The target is a blue (type 1) copper domain-containing protein from Nitrososphaerota.

Target sequence: MEEAPMEEAPMEEAPMEPETVEVSIPKGTSTPGCEANEKCFIPSTVTTSVGSTVIWTNDDSAAHTVTSGTAVNGPDGVFDSSILMSGKTFEHTFDEAGSYDYFCVVHPWMTGKVIVV

Starting nanobody, numbered sequentially along the chain: QVQLVESGGGLVQAGGSLRLSCAASERLDSIIIMGWFRQAPGKEREFVAAILLTNGSTDYADSVKGRFTISRDNNKNTISLQMNSLKPEDTAVYYCAALAKEDIGSSGGPFDHWGQGTQVTVSS

In silico complex, binder last:
């Protein structure tokens, strides 16, 4: 008698494991233009899991910030790299699910988003 | 155009303190970032400290952390660099630098305006 029924993999997912995600601030972003194609931060939108760490690297020659919030409403206090000089990195570990807009306070056209699920 | 004038340089013995000031020709609320760089003879100019004037956050070169403090003075249009526990290796010309709000997007450099520099000499 058939004993092992075909079992679809349960739709129950394993919890997403924390990861490390890298974001670049590329050369040339201190002058406007990169925002037209969402290339001021690469990748511009990061989707990741609770507990993950995002590492921003300033690959541009100008100083930048990675500051949570929006240019319109200003910083919201969740994270802020402070001044991020050329070649420097900033890390943030996201321990709560949510959507986190961020921008450069020096160059407000530079925006990005981290979605934590 | 923002003009920057440094003052407060001089000769000091190792272990001593010195306070540099930088006066800007415009109000500080028209400036995004101010900072200090230094250049020793035969070396390239190096970053020392910076302050983001919109929220007061600061950054320092590792070689000066814990010894130097950048601040905005109560007097408008001036930032300062308090230098404690000075070493002969701190001997350099110190430059004030700024990025004004009106200059955002005009250049790719870290700062658009520079002072003439002030000499700091630390004797052993």
């Amino acid at each position: 008698m058939e004993e092992a029924p075909m079992e679809e993999a349960p739709m129950e997912e394993a919890p997403m494991e924390p990861e490390t995600v890298e974001v670049s601030i590329p050369k040339g972003t201190s002058t406007p233009g990169c925002e037209a194609n969402e290339k001021c931060f690469i990748p511009s939108t990061v989707t990741t899991s609770v507990g993950s760490t995002v590492i921003w690297t300033n690959d541009d020659s100008a100083a930048h910030t990675v500051t949570s919030g929006t240019a319109v409403n200003g910083p919201d206090g969740v994270f802020d790299s402070s001044i991020l000089m050329s070649g420097k990195t900033f890390e943030h570990t996201f321990d709560e699910a949510g959507s986190y807009d961020y921008f450069c306070v020096v160059h407000p056209w530079m925006t990005g988003k981290v979605i934590v699920v | 155009q923002v003009q920057l004038v440094e003052s407060g340089g001089g000769l000091v013995q190792a272990g001593g303190s010195l306070r540099l000031s930088c006066a800007a020709s415009e109000r500080l609320d028209s400036i995004i970032i101010m900072g200090w760089f230094r250049q020793a003879p035969g070396k390239e100019r190096e970053f020392v400290a910076a302050i983001l004037l919109t929220n007061g956050s600061t950054d320092y070169a590792d070689s000066v952390k814990g010894r130097f403090t950048i601040s905005r003075d109560n007097n408008k249009n001036t930032i300062s660099l308090q230098m404690n526990s000075l070493k002969p290796e701190d001997t350099a010309v110190y430059y004030c630098a700024a990025l004004a709000k009106e200059d955002i997007g005009s250049s790719g450099g870290p700062f658009d305006h520079w002072g003439q520099g002030t000499q700091v000499t630390v004797s052993s």

All structures and effects on binding here are computed by a model, not measured.

## Ile104 to Val

Q: Ile104, in the binder's CDR3 loop, rests against the target's Trp109. What happens when it becomes Val?

A: Predicted affinity increases sharply, and this mutant becomes the running best. Val104 still meets the same tryptophan, so the contacts don't explain the gain. A hydrophobic side chain one carbon smaller may simply fit more easily.

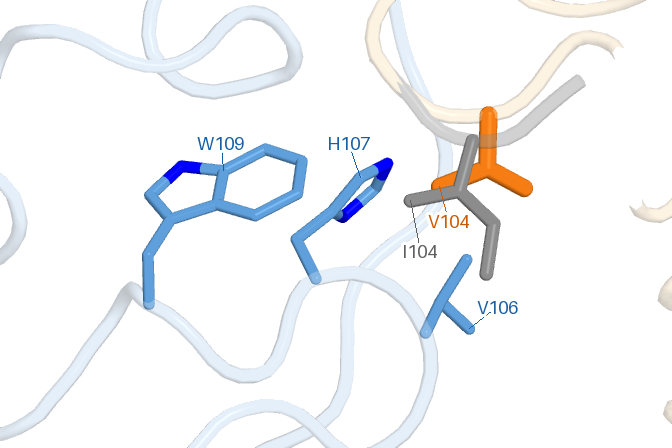
Ile104 to Val, with the old side chain in gray, the new one in orange, and target Val106, His107 and Trp109 in blue. Dashes in these pictures mark polar contacts in a single prediction; only those that persist from model to model count as bonds in the text.

## Ile32 to Met

Q: In CDR1, the binder's Ile32 leans on target Val106. How does Met fare here?

A: The mutant is predicted to bind far worse, so Ile32 stays. The model cannot place this binder with confidence, leaving no reliable contacts to explain the drop.

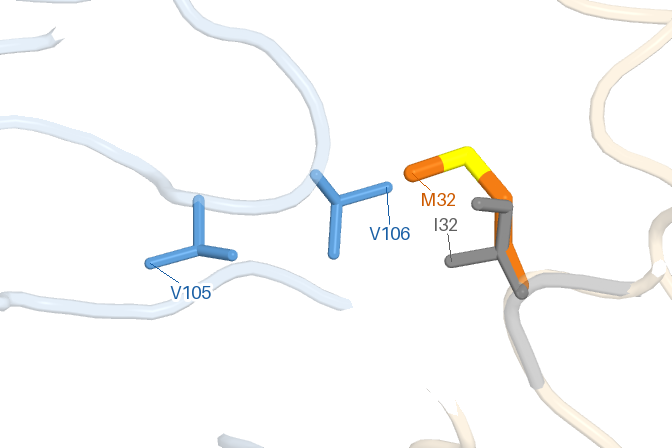
Ile32 to Met, laid onto the earlier design's pose beside target Val105 and Val106.

## Ser57 to Thr

Q: The binder's Ser57, in CDR2, touches target Ser82 and hydrogen-bonds to the backbone of target Ile83. What does a swap to Thr do?

A: Predicted affinity is much lower, and the swap is dropped. No dependable pose emerges. Thr keeps the hydroxyl but adds a methyl group, which may be hard to accommodate so near the target's backbone.

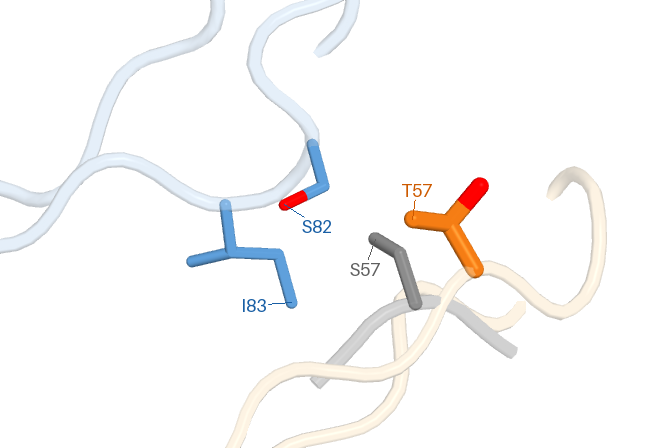
Ser57 to Thr, with target Ser82 and Ile83.

## Pro110 to Glu

Q: Pro110 in the binder's CDR3 only grazes target Ser61 and Ala62. What if it becomes Glu?

A: This mutant is predicted to bind better and takes over as the running best. Glu110 hydrogen-bonds to target Ser61, something proline's side chain cannot do. That bond may outweigh the backbone hydrogen bonds lost nearby, from binder Ser107 to target Ser30 and from binder Gly108 to target Ser61.

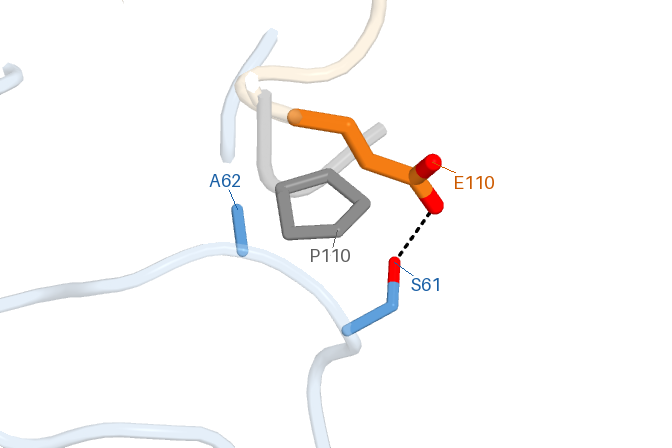
Pro110 to Glu, with target Ser61 and Ala62.

## Ile32 to Met, alongside Glu110

Q: The binder's Ile32 still sits against target Val106. How does the swap to Met go on the new running best?

A: This time predicted affinity is higher, and Met32 is carried forward. It lies against the same valine, where its flexible, nonpolar chain may settle well. Only Pro110 to Glu separates this mutant from the earlier Met32 one, so a swap's predicted effect can depend on a residue in another loop.

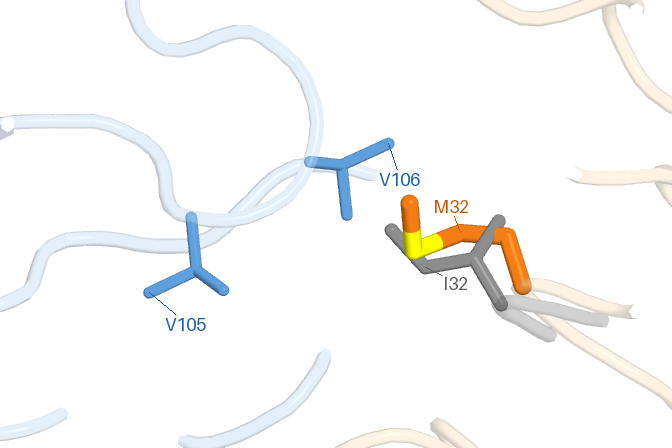
Ile32 to Met, with target Val105 and Val106.

## Met32 to Leu, Val104 to Leu, Glu110 to Tyr

Q: In the running best, Met32 and Val104 both contact target Val106, while Glu110 touches and hydrogen-bonds to target Ser61. What if the first two become Leu and the third Tyr?

A: By the model, the mutant is far less likely to bind, and it is set aside. Its pose is uncertain. Tyr may disrupt the hydrogen bond, or the leucines may fit poorly, but no single swap can be blamed.

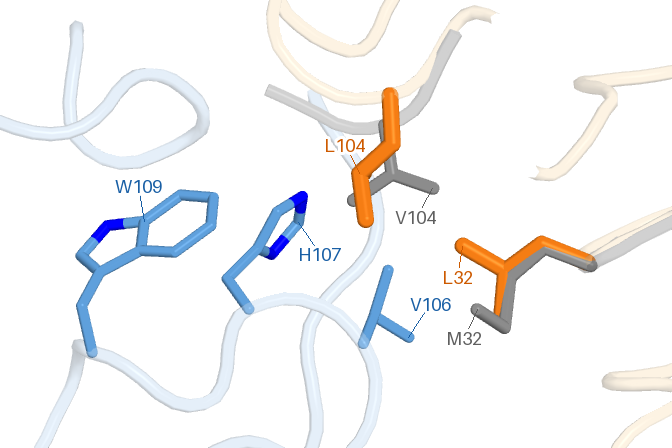
Val104 to Leu and Met32 to Leu, laid onto the earlier design's pose near target Val106, His107 and Trp109.

## Asp29 to Ser

Q: Asp29, in the binder's CDR1, makes no consistent contact with the target. What comes of trading it for Ser?

A: Predicted affinity is about the same, and Asp29 remains. Ser29 finds no steady partner either, which probably explains the indifference, although binder Ala50 loses its contact with target Met85.

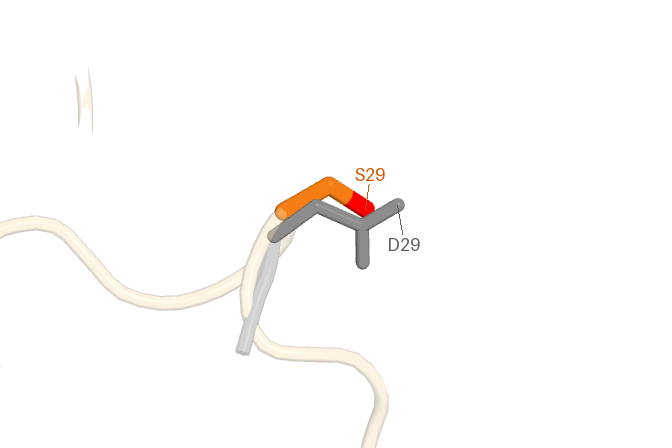
Asp29 to Ser, with no target residue close enough to draw.

## Ala50 to Tyr

Q: The binder's Ala50, in CDR2, lies against target Met85. How does Tyr do in its place?

A: Predicted affinity decreases steeply, so Ala50 is kept. The model settles on no convincing complex. A likely reason is that an aromatic ring cannot fit where a methyl group meets the methionine.

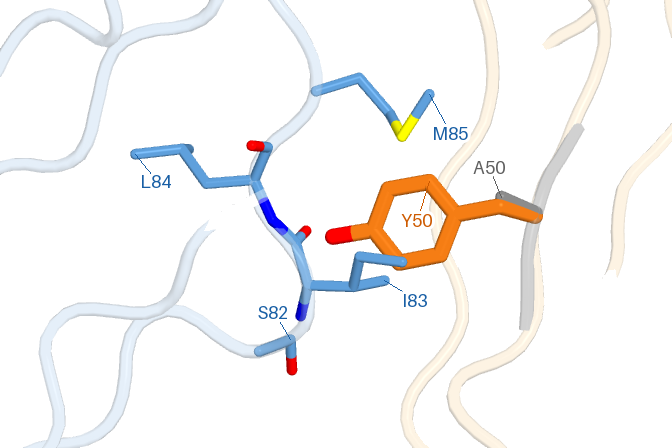
Ala50 to Tyr, laid onto the earlier design's pose with target Ser82, Ile83, Leu84 and Met85.

## Ser57 to Gln, Ser106 to His, Glu110 to Leu

Q: Binder Ser57 touches target Ser82 and hydrogen-bonds to the target's Ile83 backbone, binder Ser106 brushes target Thr31, and binder Glu110 hydrogen-bonds to target Ser61. What happens when they become Gln, His and Leu, respectively?

A: The mutant is predicted to bind much worse, and none of the swaps is kept. Gln57 still touches target Ser82 but now bonds to target Asp80, His106 stays at the fringe of target Thr31, and Leu110 meets target Ala62 with no hydrogen bond.

Elsewhere, binder Thr58 gains a backbone hydrogen bond to target Ser82. However, binder Ile33 and Ala50 lose their packing against target Ile83 and Met85, respectively, and binder Asp59 loses its bond to that methionine's backbone. These losses plausibly outweigh the gains, though the swaps' effects cannot be separated.

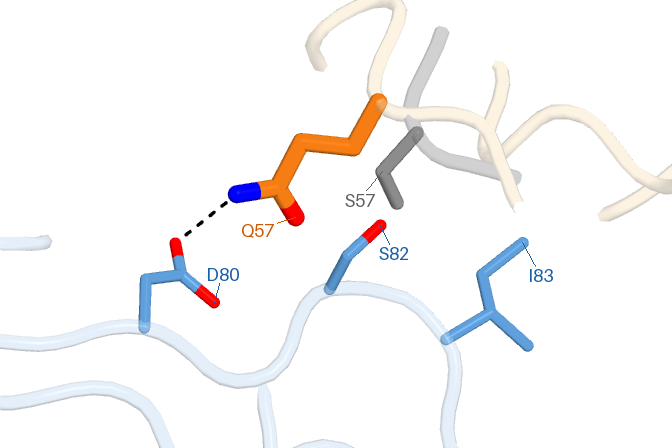
Ser57 to Gln, with target Asp80, Ser82 and Ile83.

## Ile33 to Val, Leu52 to Ile, Thr54 to Arg

Q: Binder Ile33 and Leu52 both press against target Ile83, with Ile33 also reaching target Val106, while binder Thr54 skims target Val105. What do Val33, Ile52 and Arg54 do together?

A: Predicted affinity is far lower, and the running best stands. There is no trustworthy pose to inspect. Reshaping the hydrophobic contacts could be costly, as could putting a large charged residue beside a valine, but this mutant cannot tell us which.

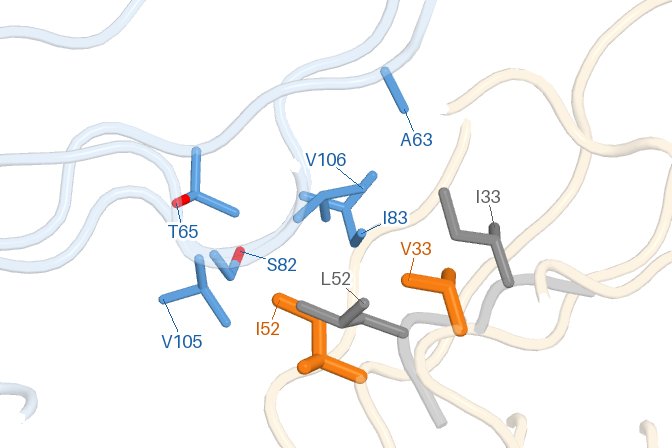
Leu52 to Ile and Ile33 to Val, among target residues including Ile83, Val105 and Val106.

## Ser107 to Thr

Q: Ser107 in the binder's CDR3 makes only glancing contact with target Thr31. What if it becomes Thr?

A: The model finds binding about as likely as before, and the swap is not carried forward. Thr107 touches the same residue just as lightly, suggesting that the added methyl has little to interact with.

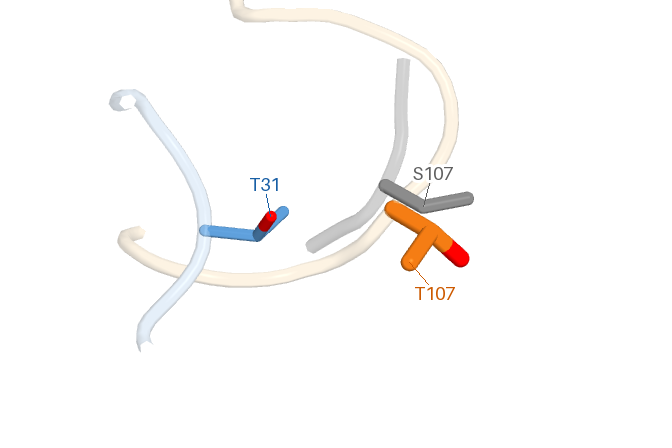
Ser107 to Thr, with target Thr31.

## Thr54 to Val, Ser107 to Tyr, Asp112 to Ser

Q: Binder Thr54 and Ser107 lightly touch target Val105 and Thr31, respectively, and binder Asp112 has no steady partner on the target. How does a mutant with Val54, Tyr107 and Ser112 fare?

A: It is predicted to bind better, and all three swaps join the running best. The contacts are essentially unchanged and offer no explanation. Val54 may suit its nonpolar neighbor better than Thr does, but no one swap can take the credit.

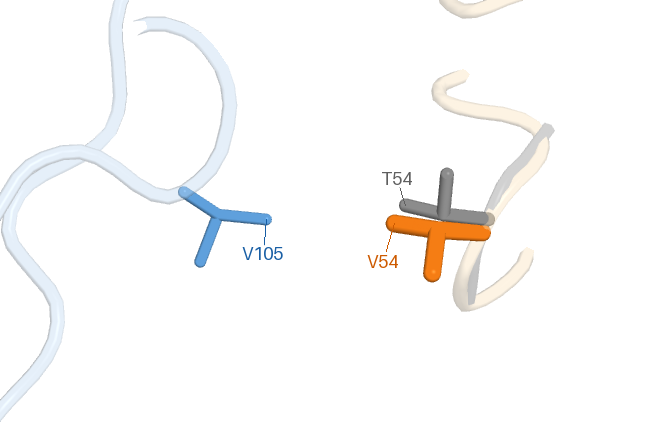
Thr54 to Val, with target Val105.

## Gly105 to His

Q: Gly105, in the binder's CDR3, brushes target Ser30, Thr31, Pro32 and Trp109. What does His do here?

A: By the model, binding becomes much less likely, so Gly105 stays. His105 rests against target Trp109, but the other light contacts disappear. Glycine's small size or backbone freedom may be what lets the loop lie close to this surface.

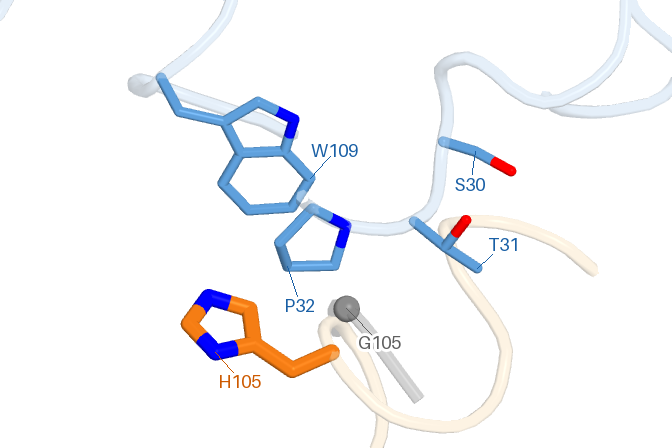
Gly105 to His, with target Ser30, Thr31, Pro32 and Trp109.

## Thr58 to Tyr

Q: The binder's Thr58, in CDR2, has faint contact with target Ser82 and Ile83. What follows a swap to Tyr?

A: Predicted affinity decreases, and Thr58 is retained. Tyr58 only grazes target Ser82, while neighboring binder Asp59 loses its hydrogen bond to the target's Met85 backbone and its packing against target Lys88. The cost may come from disturbing that neighbor.

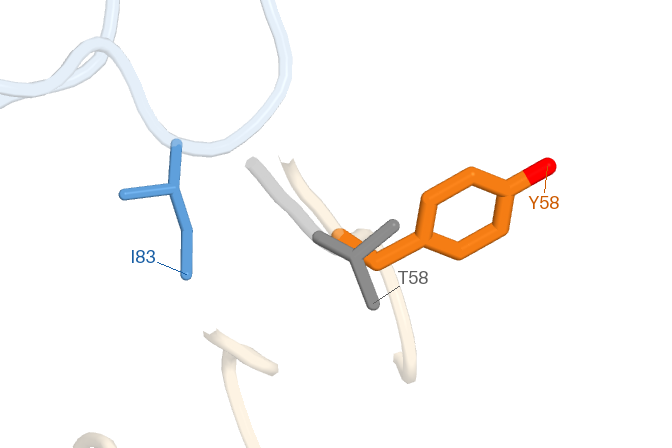
Thr58 to Tyr, with target Ile83.

## Thr58 to Leu

Q: What if the same binder Thr58, at the edge of target Ser82 and Ile83, becomes Leu?

A: The mutant is predicted to bind worse and is not kept. Leu58 gains a backbone hydrogen bond to target Ser82, but binder Ser57 loses its bond to target Ile83, and binder Asp59 loses both its bond and its packing with target Met85. Both larger replacements at position 58 thus appear to unsettle the residues next door.

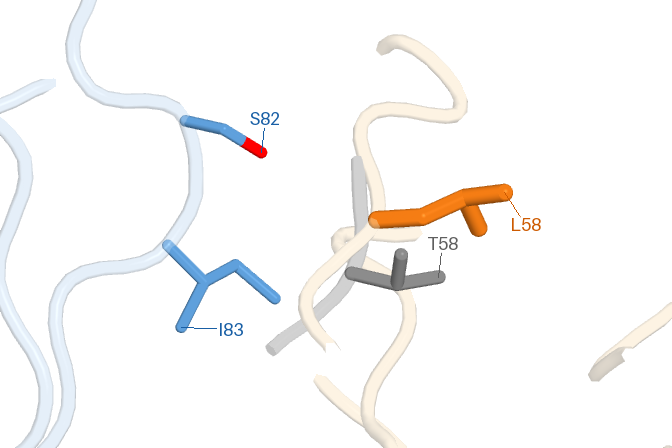
Thr58 to Leu, with target Ser82 and Ile83.

## The overall best design

The best design combines Ile32 to Met, Thr54 to Val, Ile104 to Val, Ser107 to Tyr, Pro110 to Glu and Asp112 to Ser. It is predicted to bind far better than the starting nanobody, and its interface is modelled with confidence.

Final sequence: QVQLVESGGGLVQAGGSLRLSCAASERLDSIMIMGWFRQAPGKEREFVAAILLVNGSTDYADSVKGRFTISRDNNKNTISLQMNSLKPEDTAVYYCAALAKEDVGSYGGEFSHWGQGTQVTVSS

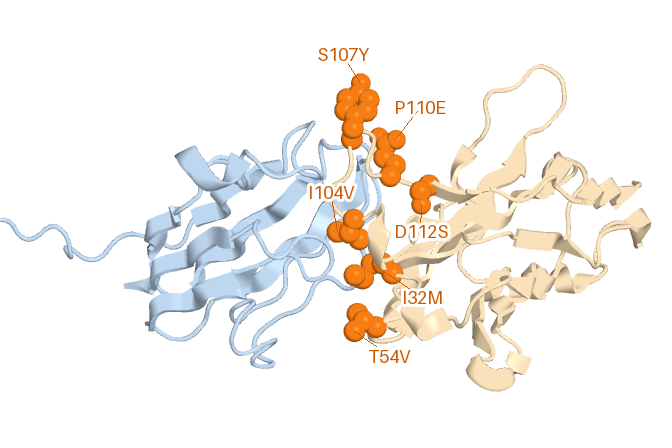
The final complex, with the target in pale blue, the binder in pale orange, and side chains that differ from the start as orange spheres.

## What this target wants

The predictions favor closely fitted hydrophobic side chains over the target's Ile83, Met85, Val106 and Trp109. On the binder, Ile33 and Leu52 cover that isoleucine, Phe47 and Phe111 the methionine, Met32 and Ile33 the valine, and a compact Val104 the tryptophan. Met32 is favored only with Glu110 present.

They also favor specific polar partners: binder Ser57 for the target's Ile83 backbone, binder Glu110 for target Ser61, and binder Asp59 for both the target's Met85 backbone and a salt bridge with its Lys88. Asp59 and the phenylalanines are never swapped, so their importance rests on modelled contacts alone.

On the binder, the predictions argue against bulky replacements for Ala50, Thr58 and Gly105, and against even an added methyl at Ser57. Positions 29, 107 and 112 look more forgiving. A new contact is best judged alongside whatever its neighbors lose.